Student: What surface does this nanobody cover on its target, an archaeal Tetratrico peptide repeat group 5 domain-containing protein?

Tutor: A mostly helical one, where aromatic and aliphatic side chains lie among charged residues and glutamines.

Student: The target sequence is: MKSLNNIIEEAWKYQDKPEIMLKIFQEPYDDFSENAAYLFEYANVLDFLGKETEAIPLYQKAIKLGLPGKMKIQAEMQLGSSLSVIGEHESAIAILDGVYKDTADPASLEFLCIALFRSGQADKALKYALNFILSSNQGMLPEYSRALSDYVNEIK

The starting nanobody is: QVQLVESGGGSVQAGGSLRLSCAASGSIFGIKEMGWYRQAPGKQRELVAAIIRFGRIYYADFVKGRFTISRDNAKNTVYLQMNSLKPEDTAVYYCKARAYTGILSGDLEDYWGQGTQVTVSS

This is the structural model for those sequences.
């Protein structure tokens, strides 16, 4: 039986050969179907190959089984992204909003704003994005920061 | 529309070094991979090095620590530092990005540069 690390390393050697890459993960599935890290990595391969519909249940099961700290956040971000791509906007927003509120991670905000926009909530996406700009302290002229804050607060 | 432009190729003697650059023009987002592939005459294109999601880096076995891939996110540029070059490294080197075709699109595409020639003489 191959170790999980060996499966990952071997599969990514074949990233230009999708059929082989998938087979390397598929063959040991029965041995690893309750291993959170395996399911996360298999979902990552499916996502890499553009197979978001197949990746989603694997991300969900991996999260449910328990992933350690940073890996859990990565899985939730990937799950939210995949859900948004296939048009499951409410589920995508719920997961990504949770990740952003827990971590303040800029990548989660990017995915959240895209999901909000796709769902017809462009005003909310804009508000989140402008609030991030206000908080970034990127050399903004001081006389404009209050005005921008007031404009953002008028967005529902 | 994403365009990838490679630079830094050329001719060197064995043991020499080259640094390849690949700049993305246009808006690129949802990047699943940026990396380098190579193709020698009469051979199939093969992976050299790639940066994928979560900053993970993969090198082909033949690299053996001689090459280093890096990315400058601010410039949307990926680099390949090639040291201790061997004649068998002679090939056309292609930059690749795997990304979505549009911010609202679910269509995943591979974008390829035109290639840059690397020639390593004995």
């Amino acid at each position: 039986m191959k170790s999980l690390n060996n499966i990952i390393e071997e599969a990514w050697k074949y990233q230009d050969k999708p059929e082989i890459m998938l087979k390397i993960f598929q063959e040991p599935y029965d041995d690893f179907s309750e291993n959170a890290a395996y399911l996360f990595e298999y979902a990552n391969v499916l996502d890499f190959l553009g197979k978001e519909t197949e990746a989603i249940p694997l991300y969900q099961k991996a999260i449910k089984l328990g992933l350690p700290g940073k890996m859990k956040i990565q899985a939730e971000m990937q799950l939210g992204s995949s859900l948004s791509v296939i048009g499951e906007h409410e589920s995508a927003i719920a997961i990504l909003d949770g990740v952003y509120k827990d971590t303040a991670d800029p990548a989660s905000l990017e995915f959240l704003c895209i999901a909000l926009f796709r769902s017809g909530q462009a005003d909310k996406a804009l508000k989140y994005a402008l609030n991030f700009i206000l908080s970034s302290n990127q050399g903004m002229l001081p006389e404009y920061s209050r005005a921008l804050s007031d404009y953002v607060n008028e967005i529902k | 529309q994403v365009q990838l432009v490679e630079s830094g190729g050329g001719s060197v003697q064995a043991g020499g070094s080259l640094r390849l650059s690949c700049a993305a023009s246009g808006s690129i987002f949802g990047i699943k991979e940026m990396g380098w592939y190579r193709q020698a005459p009469g051979k199939q294109r093969e992976l050299v090095a790639a940066i994928i999601r979560f900053g993970r880096i993969y090198y082909a076995d033949f690299v053996k620590g001689r090459f280093t891939i890096s990315r400058d996110n601010a410039k949307n540029t990926v680099y390949l530092q090639m040291n201790s070059l061997k004649p068998e490294d002679t090939a056309v080197y292609y930059c690749k990005a795997r990304a979505y075709t549009g911010i609202l699109s679910g269509d995943l595409e591979d974008y390829w540069g035109q290639g840059t020639q690397v020639t390593v003489s004995s």

Tutor: Numbering runs sequentially along each chain, without an antibody scheme. All structures and binding outcomes here are computed, not measured.

Student: Does the first step, I52W with R98M in the binder, compromise recognition of the target?

Tutor: Yes, predicted recognition suffers badly. Originally, I52 in CDR2 rests against target W12, while R98 in CDR3 lies on target F48 and hydrogen-bonds to its backbone. The variant cannot be placed reliably, and neither mutation can be blamed alone. The starting design remains the current lead.

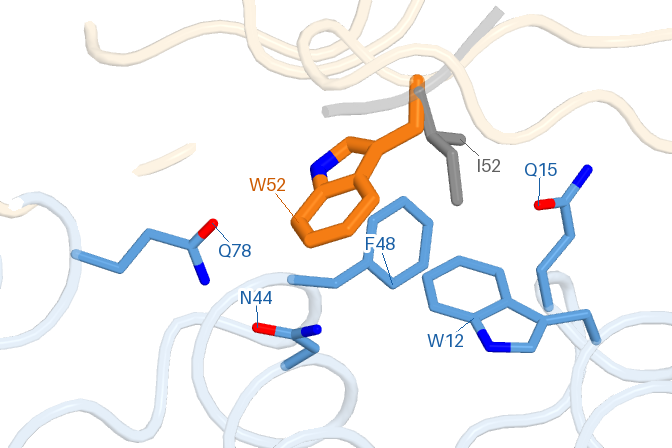
Binder mutation I52W near target W12 and F48, with the old side chain gray, the new one orange and target residues blue. Here and below, any dashes link polar atoms that lie close in one sampled model; only those that persist from model to model count as bonds in the text.

Student: Would E33S tighten or loosen the grip?

Tutor: Tighten it, by prediction, so E33S enters the current lead. In CDR1, the glutamate touches target F48, whereas serine hydrogen-bonds to target Q15. Binder Y58 also gains contact with target E9, while binder L47 leaves Q15. The benefit may come from the new bond or from removing a negative charge.

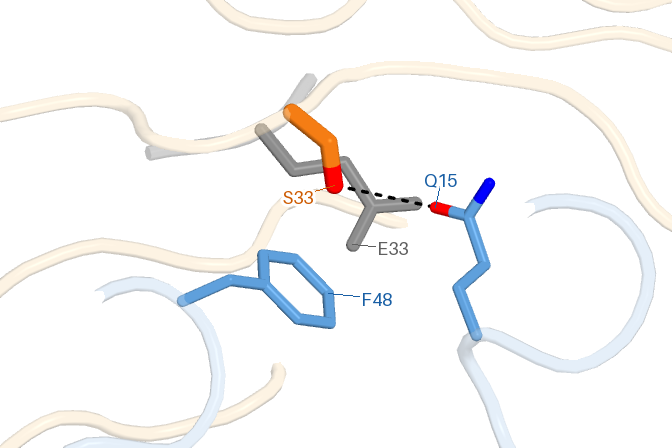
Binder mutation E33S beside target Q15 and F48.

Student: Is the Y100F variant expected to keep, gain or lose binding?

Tutor: Likely to keep it. Either ring at this CDR3 position sits against target V85, suggesting that the hydroxyl adds little here. The current lead keeps tyrosine.

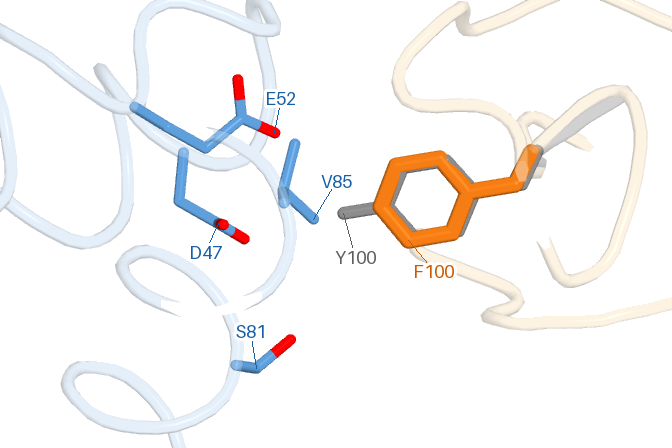
Binder mutation Y100F with target E52 and V85.

Student: What does S33G do to affinity?

Tutor: Nothing meaningful; predicted affinity holds steady, and serine stays. Glycine gives up the hydrogen bond to target Q15 and makes no lasting contact. So the earlier gain probably owes more to removing glutamate than to forming that bond.

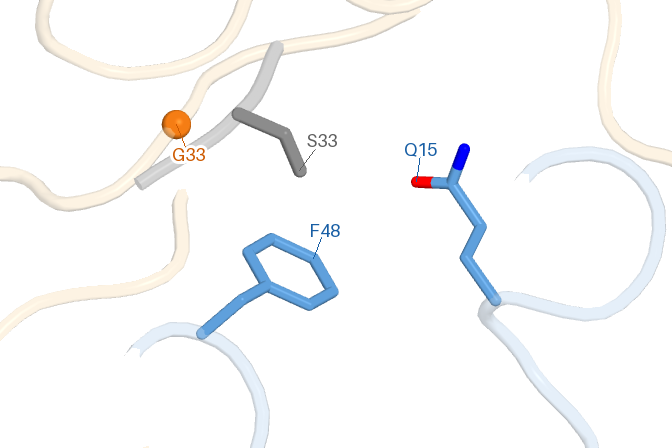
Binder mutation S33G near target Q15 and F48.

Student: Should F54Y be avoided?

Tutor: No, it boosts predicted binding and joins the current lead. The CDR2 phenylalanine lies against target F40, Q74 and Q78. Tyrosine meets target N44 and Q78, hydrogen-bonds to E41, and bonds through its backbone to Q74. A ring with a polar tip seems to suit this partly polar patch.

Elsewhere, binder K32 gains a bond to the target D47 backbone and a salt bridge to target E52, but leaves target F48. Binder L47 regains target Q15, while binder S33 loses its bond to Q15 and binder Y58 leaves target E9.

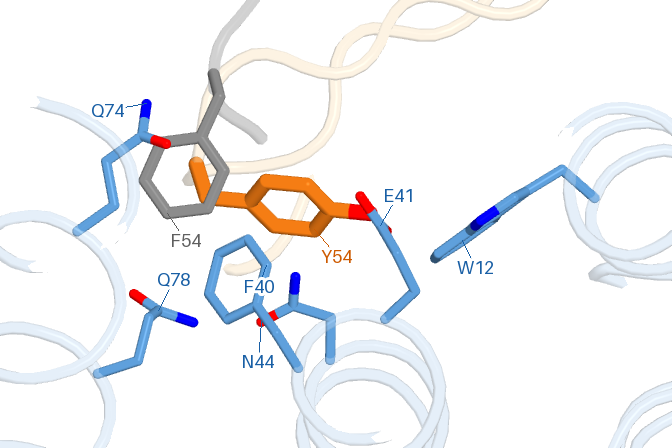
Binder mutation F54Y among target F40, E41, N44, Q74 and Q78.

Student: True or false: K96L with Y100I makes a weaker binder.

Tutor: True, it is predicted to be far weaker, and the pair is dropped. In the current lead's CDR3, K96 forms a salt bridge with target D16, and Y100 bonds to target E52 and touches V85. Aliphatic replacements cannot supply those polar interactions, which may matter, but there is no trustworthy model of this complex.

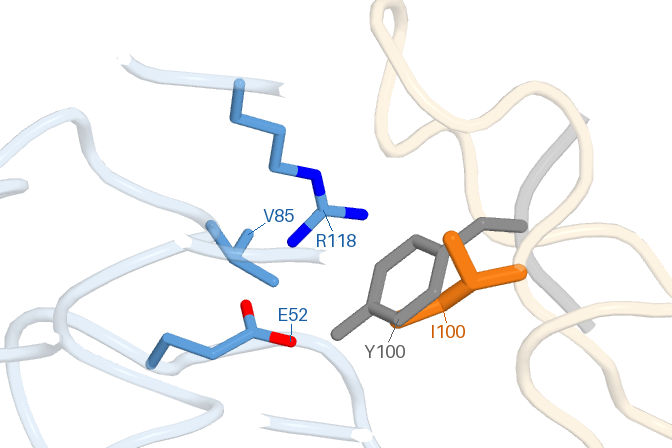
Binder mutation Y100I near target E52, V85 and R118.

Student: Does S33E compromise recognition?

Tutor: Yes, severely in the prediction, so serine stays. Both residues touch target F48, but with glutamate the salt bridge from binder K96 to target D16 disappears. The acid may compete for that lysine or be repelled by nearby target acids. Either would fit serine and glycine both being acceptable.

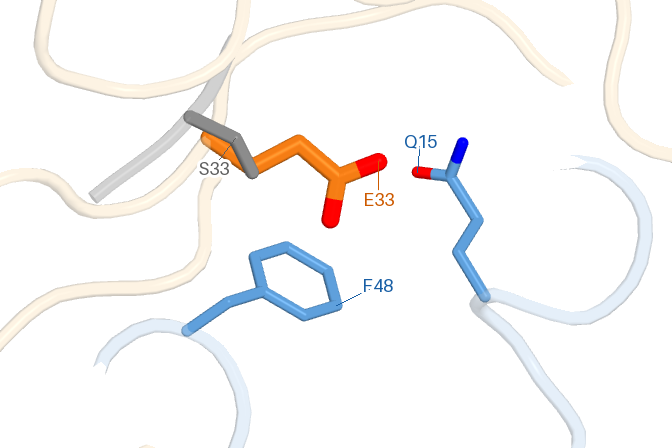
Binder mutation S33E beside target Q15 and F48.

Student: Would I52T tighten or loosen the grip?

Tutor: Loosen it, as modelled, so isoleucine stays. It spans target W12 and F48, whereas threonine reaches only W12. Binder R53 also loses its hydrogen bond to target S81. A smaller, more polar side chain probably fills the space between these aromatics less well.

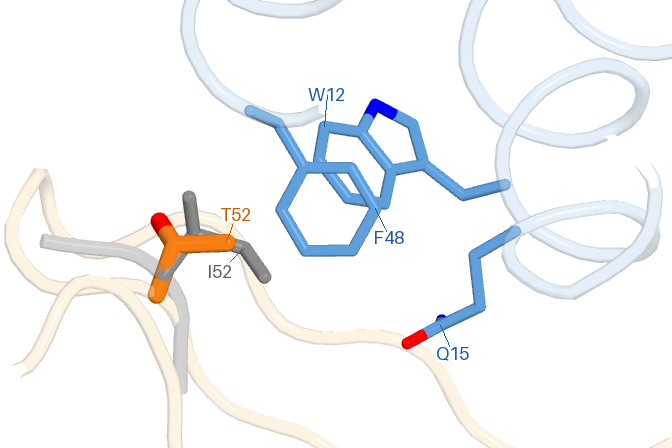
Binder mutation I52T with target W12, Q15 and F48.

Student: Should I expect A50Y to keep, gain or lose binding?

Tutor: Expect it to lose binding; the current lead keeps alanine. This CDR2 residue only grazes target Q15. Tyrosine lies against target W12 and Q15 and bonds to the W12 backbone, while binder Y37 gains a bond to Q15. These added contacts do not explain the loss.

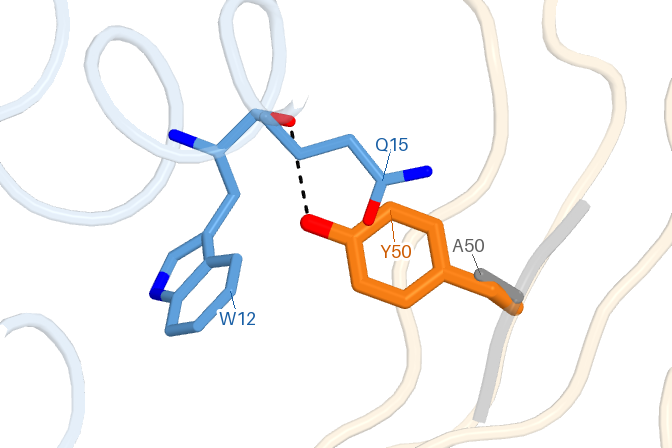
Binder mutation A50Y beside target W12 and Q15.

Student: What do R56I and R98M together do to affinity?

Tutor: They lower predicted affinity sharply, and neither is kept. In the current lead, CDR2's R56 lies along target I8 and W12 and forms a salt bridge with E41, while binder R98 touches target F48. No dependable arrangement emerges for the variant. R98M features in both this step and the first, but never alone, so its share is unknown.

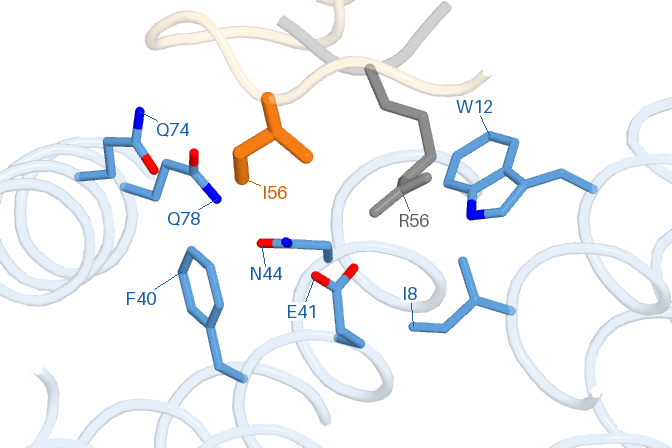
Binder mutation R56I near target I8, W12 and E41.

Student: Should R56P be avoided?

Tutor: Yes, computed binding drops, so arginine stays. Proline still touches target W12 but loses I8 and the E41 salt bridge. Binder R53 loses its links to target D47 and S81, and binder Y54 trades packing against target N44 for a bond from its own backbone. Both the missing charge and proline's constraint on the loop could contribute.

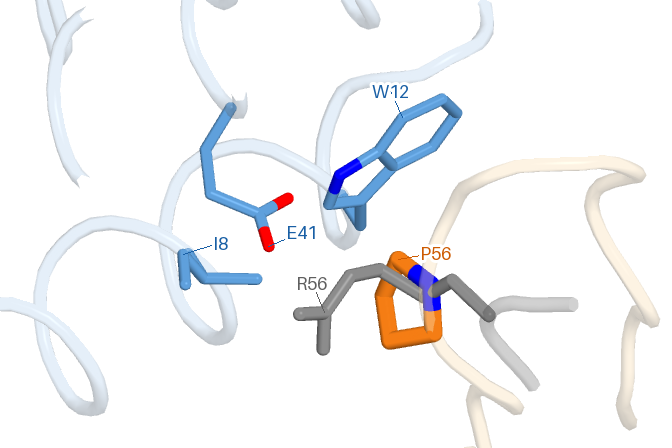
Binder mutation R56P with target I8, W12 and E41.

Student: True or false: R53M with Y54R weakens binding.

Tutor: True, predicted binding falls steeply, and the current lead stands. In CDR2, R53 pairs with target D47, bonds to Q78 and S81, and touches F111; methionine merely rests against target N44, D47 and F48. Arginine at binder position 54 touches target Q74 and Q78 but lacks tyrosine's bond to E41.

Binder K32 also loses its bond to the target D47 backbone and its bridge to E52, and binder S33 leaves target F48. A polar network seems to unravel, though the two mutations' effects cannot be separated.

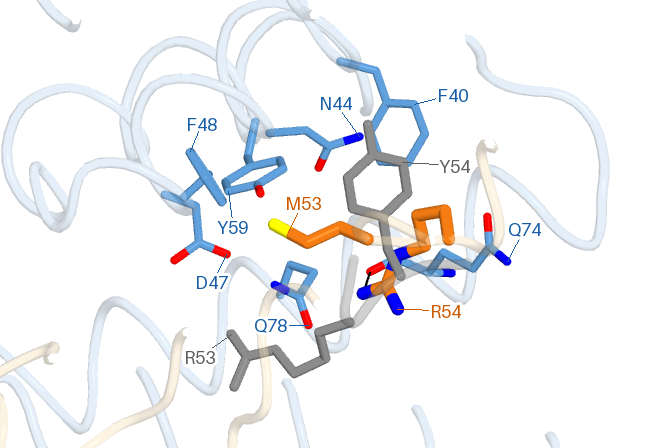
Binder mutations R53M and Y54R among target N44, D47, F48, Q74 and Q78.

Student: Does I52A with R53F compromise recognition?

Tutor: Yes, modelled recognition declines, so both are left behind. Alanine keeps target W12 but loses F48. Phenylalanine meets target Q78 and F111 without arginine's polar interactions, and binder K32 again loses the same links to target D47 and E52. Reduced packing, lost polar bonds or both may be responsible.

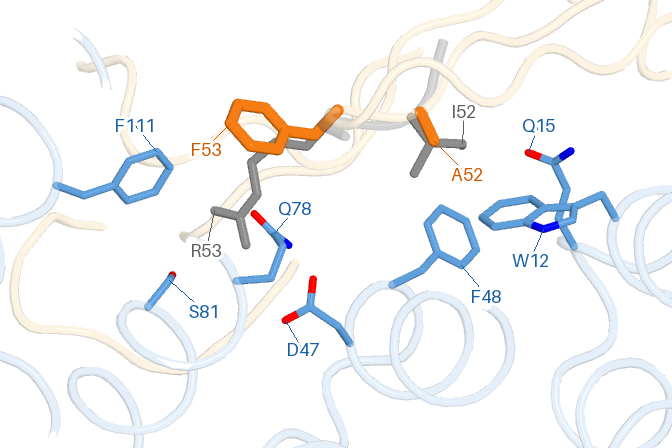
Binder mutations I52A and R53F near target W12, F48, Q78 and F111.

Student: Would Y58T tighten or loosen the grip?

Tutor: Neither, the prediction suggests, and tyrosine stays. Threonine at this CDR2 position touches target W12 and K13 just as tyrosine does, so the large ring appears dispensable.

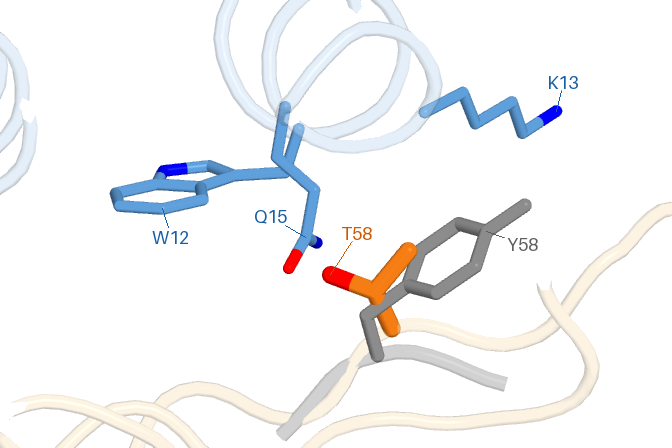
Binder mutation Y58T beside target W12 and K13.

Student: Is R56L with I103D expected to keep, gain or lose binding?

Tutor: It is expected to lose a great deal, leaving the current lead unchanged. Leucine cannot reproduce binder R56's salt bridge to target E41. In CDR3, I103 nestles against target I114 and F117, with its backbone bonded to R118, and aspartate would bring a charge to that greasy patch. Either could hurt, but the variant's placement is too uncertain to tell.

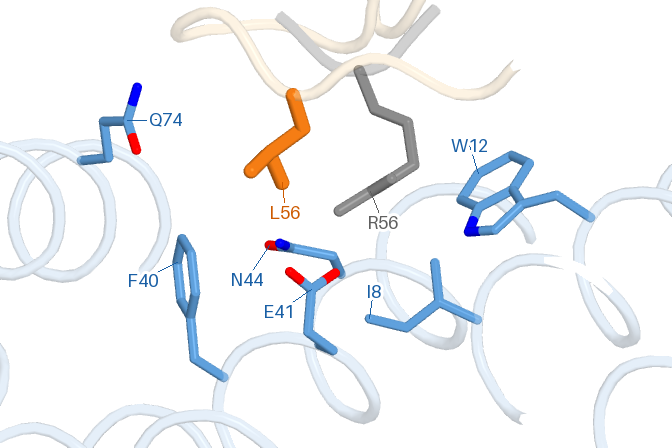
Binder mutation R56L near target I8, W12 and E41.

Student: What do L104F and G106A do to affinity?

Tutor: They raise predicted affinity, and both enter the current lead. In CDR3, phenylalanine lies against target F117 and R118 as leucine does, while alanine, like glycine, only brushes target V85. Binder S33 loses target F48, and binder R53 loses its bridge to target D47 and its contact with F111. The ring might fit better, or alanine might stiffen the loop, but the contacts do not explain the gain or single out either mutation.

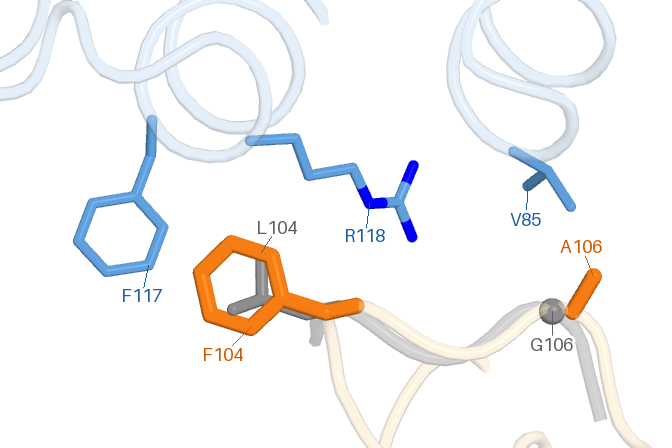
Binder mutations L104F and G106A with target V85, F117 and R118.

Student: Which design is best overall?

Tutor: The one carrying E33S, F54Y, L104F and G106A. It is predicted to bind far better than the start, with a confidently modelled interface.

Its sequence is: QVQLVESGGGSVQAGGSLRLSCAASGSIFGIKSMGWYRQAPGKQRELVAAIIRYGRIYYADFVKGRFTISRDNAKNTVYLQMNSLKPEDTAVYYCKARAYTGIFSADLEDYWGQGTQVTVSS

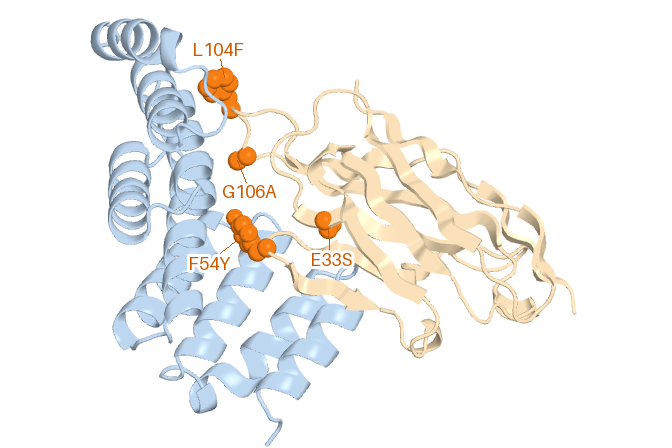
The final complex, with the target pale blue, the binder pale orange and side chains that differ from the start as orange spheres.

Student: What does this target want from a binder?

Tutor: The predictions favor hydrophobic packing on two patches: binder I52 against target W12 and F48, and binder I103 and F104 around target F117 and R118. They also favor complementary charges, with binder K32 facing target D47 and E52, binder R56 facing target E41, binder K96 facing target D16, and binder D61 facing target K13.

On the binder, they favor a small, uncharged residue at 33 and tyrosine at 54, although in the final model that ring rests on target Q78 and F111 without its E41 bond. Position 58 tolerates threonine, and 100 tolerates phenylalanine. They argue against glutamate at 33, tyrosine at 50, threonine at 52 and proline at 56. Replacing binder R53, K96, R98 or I103 also looks risky, though that evidence comes only from paired mutations.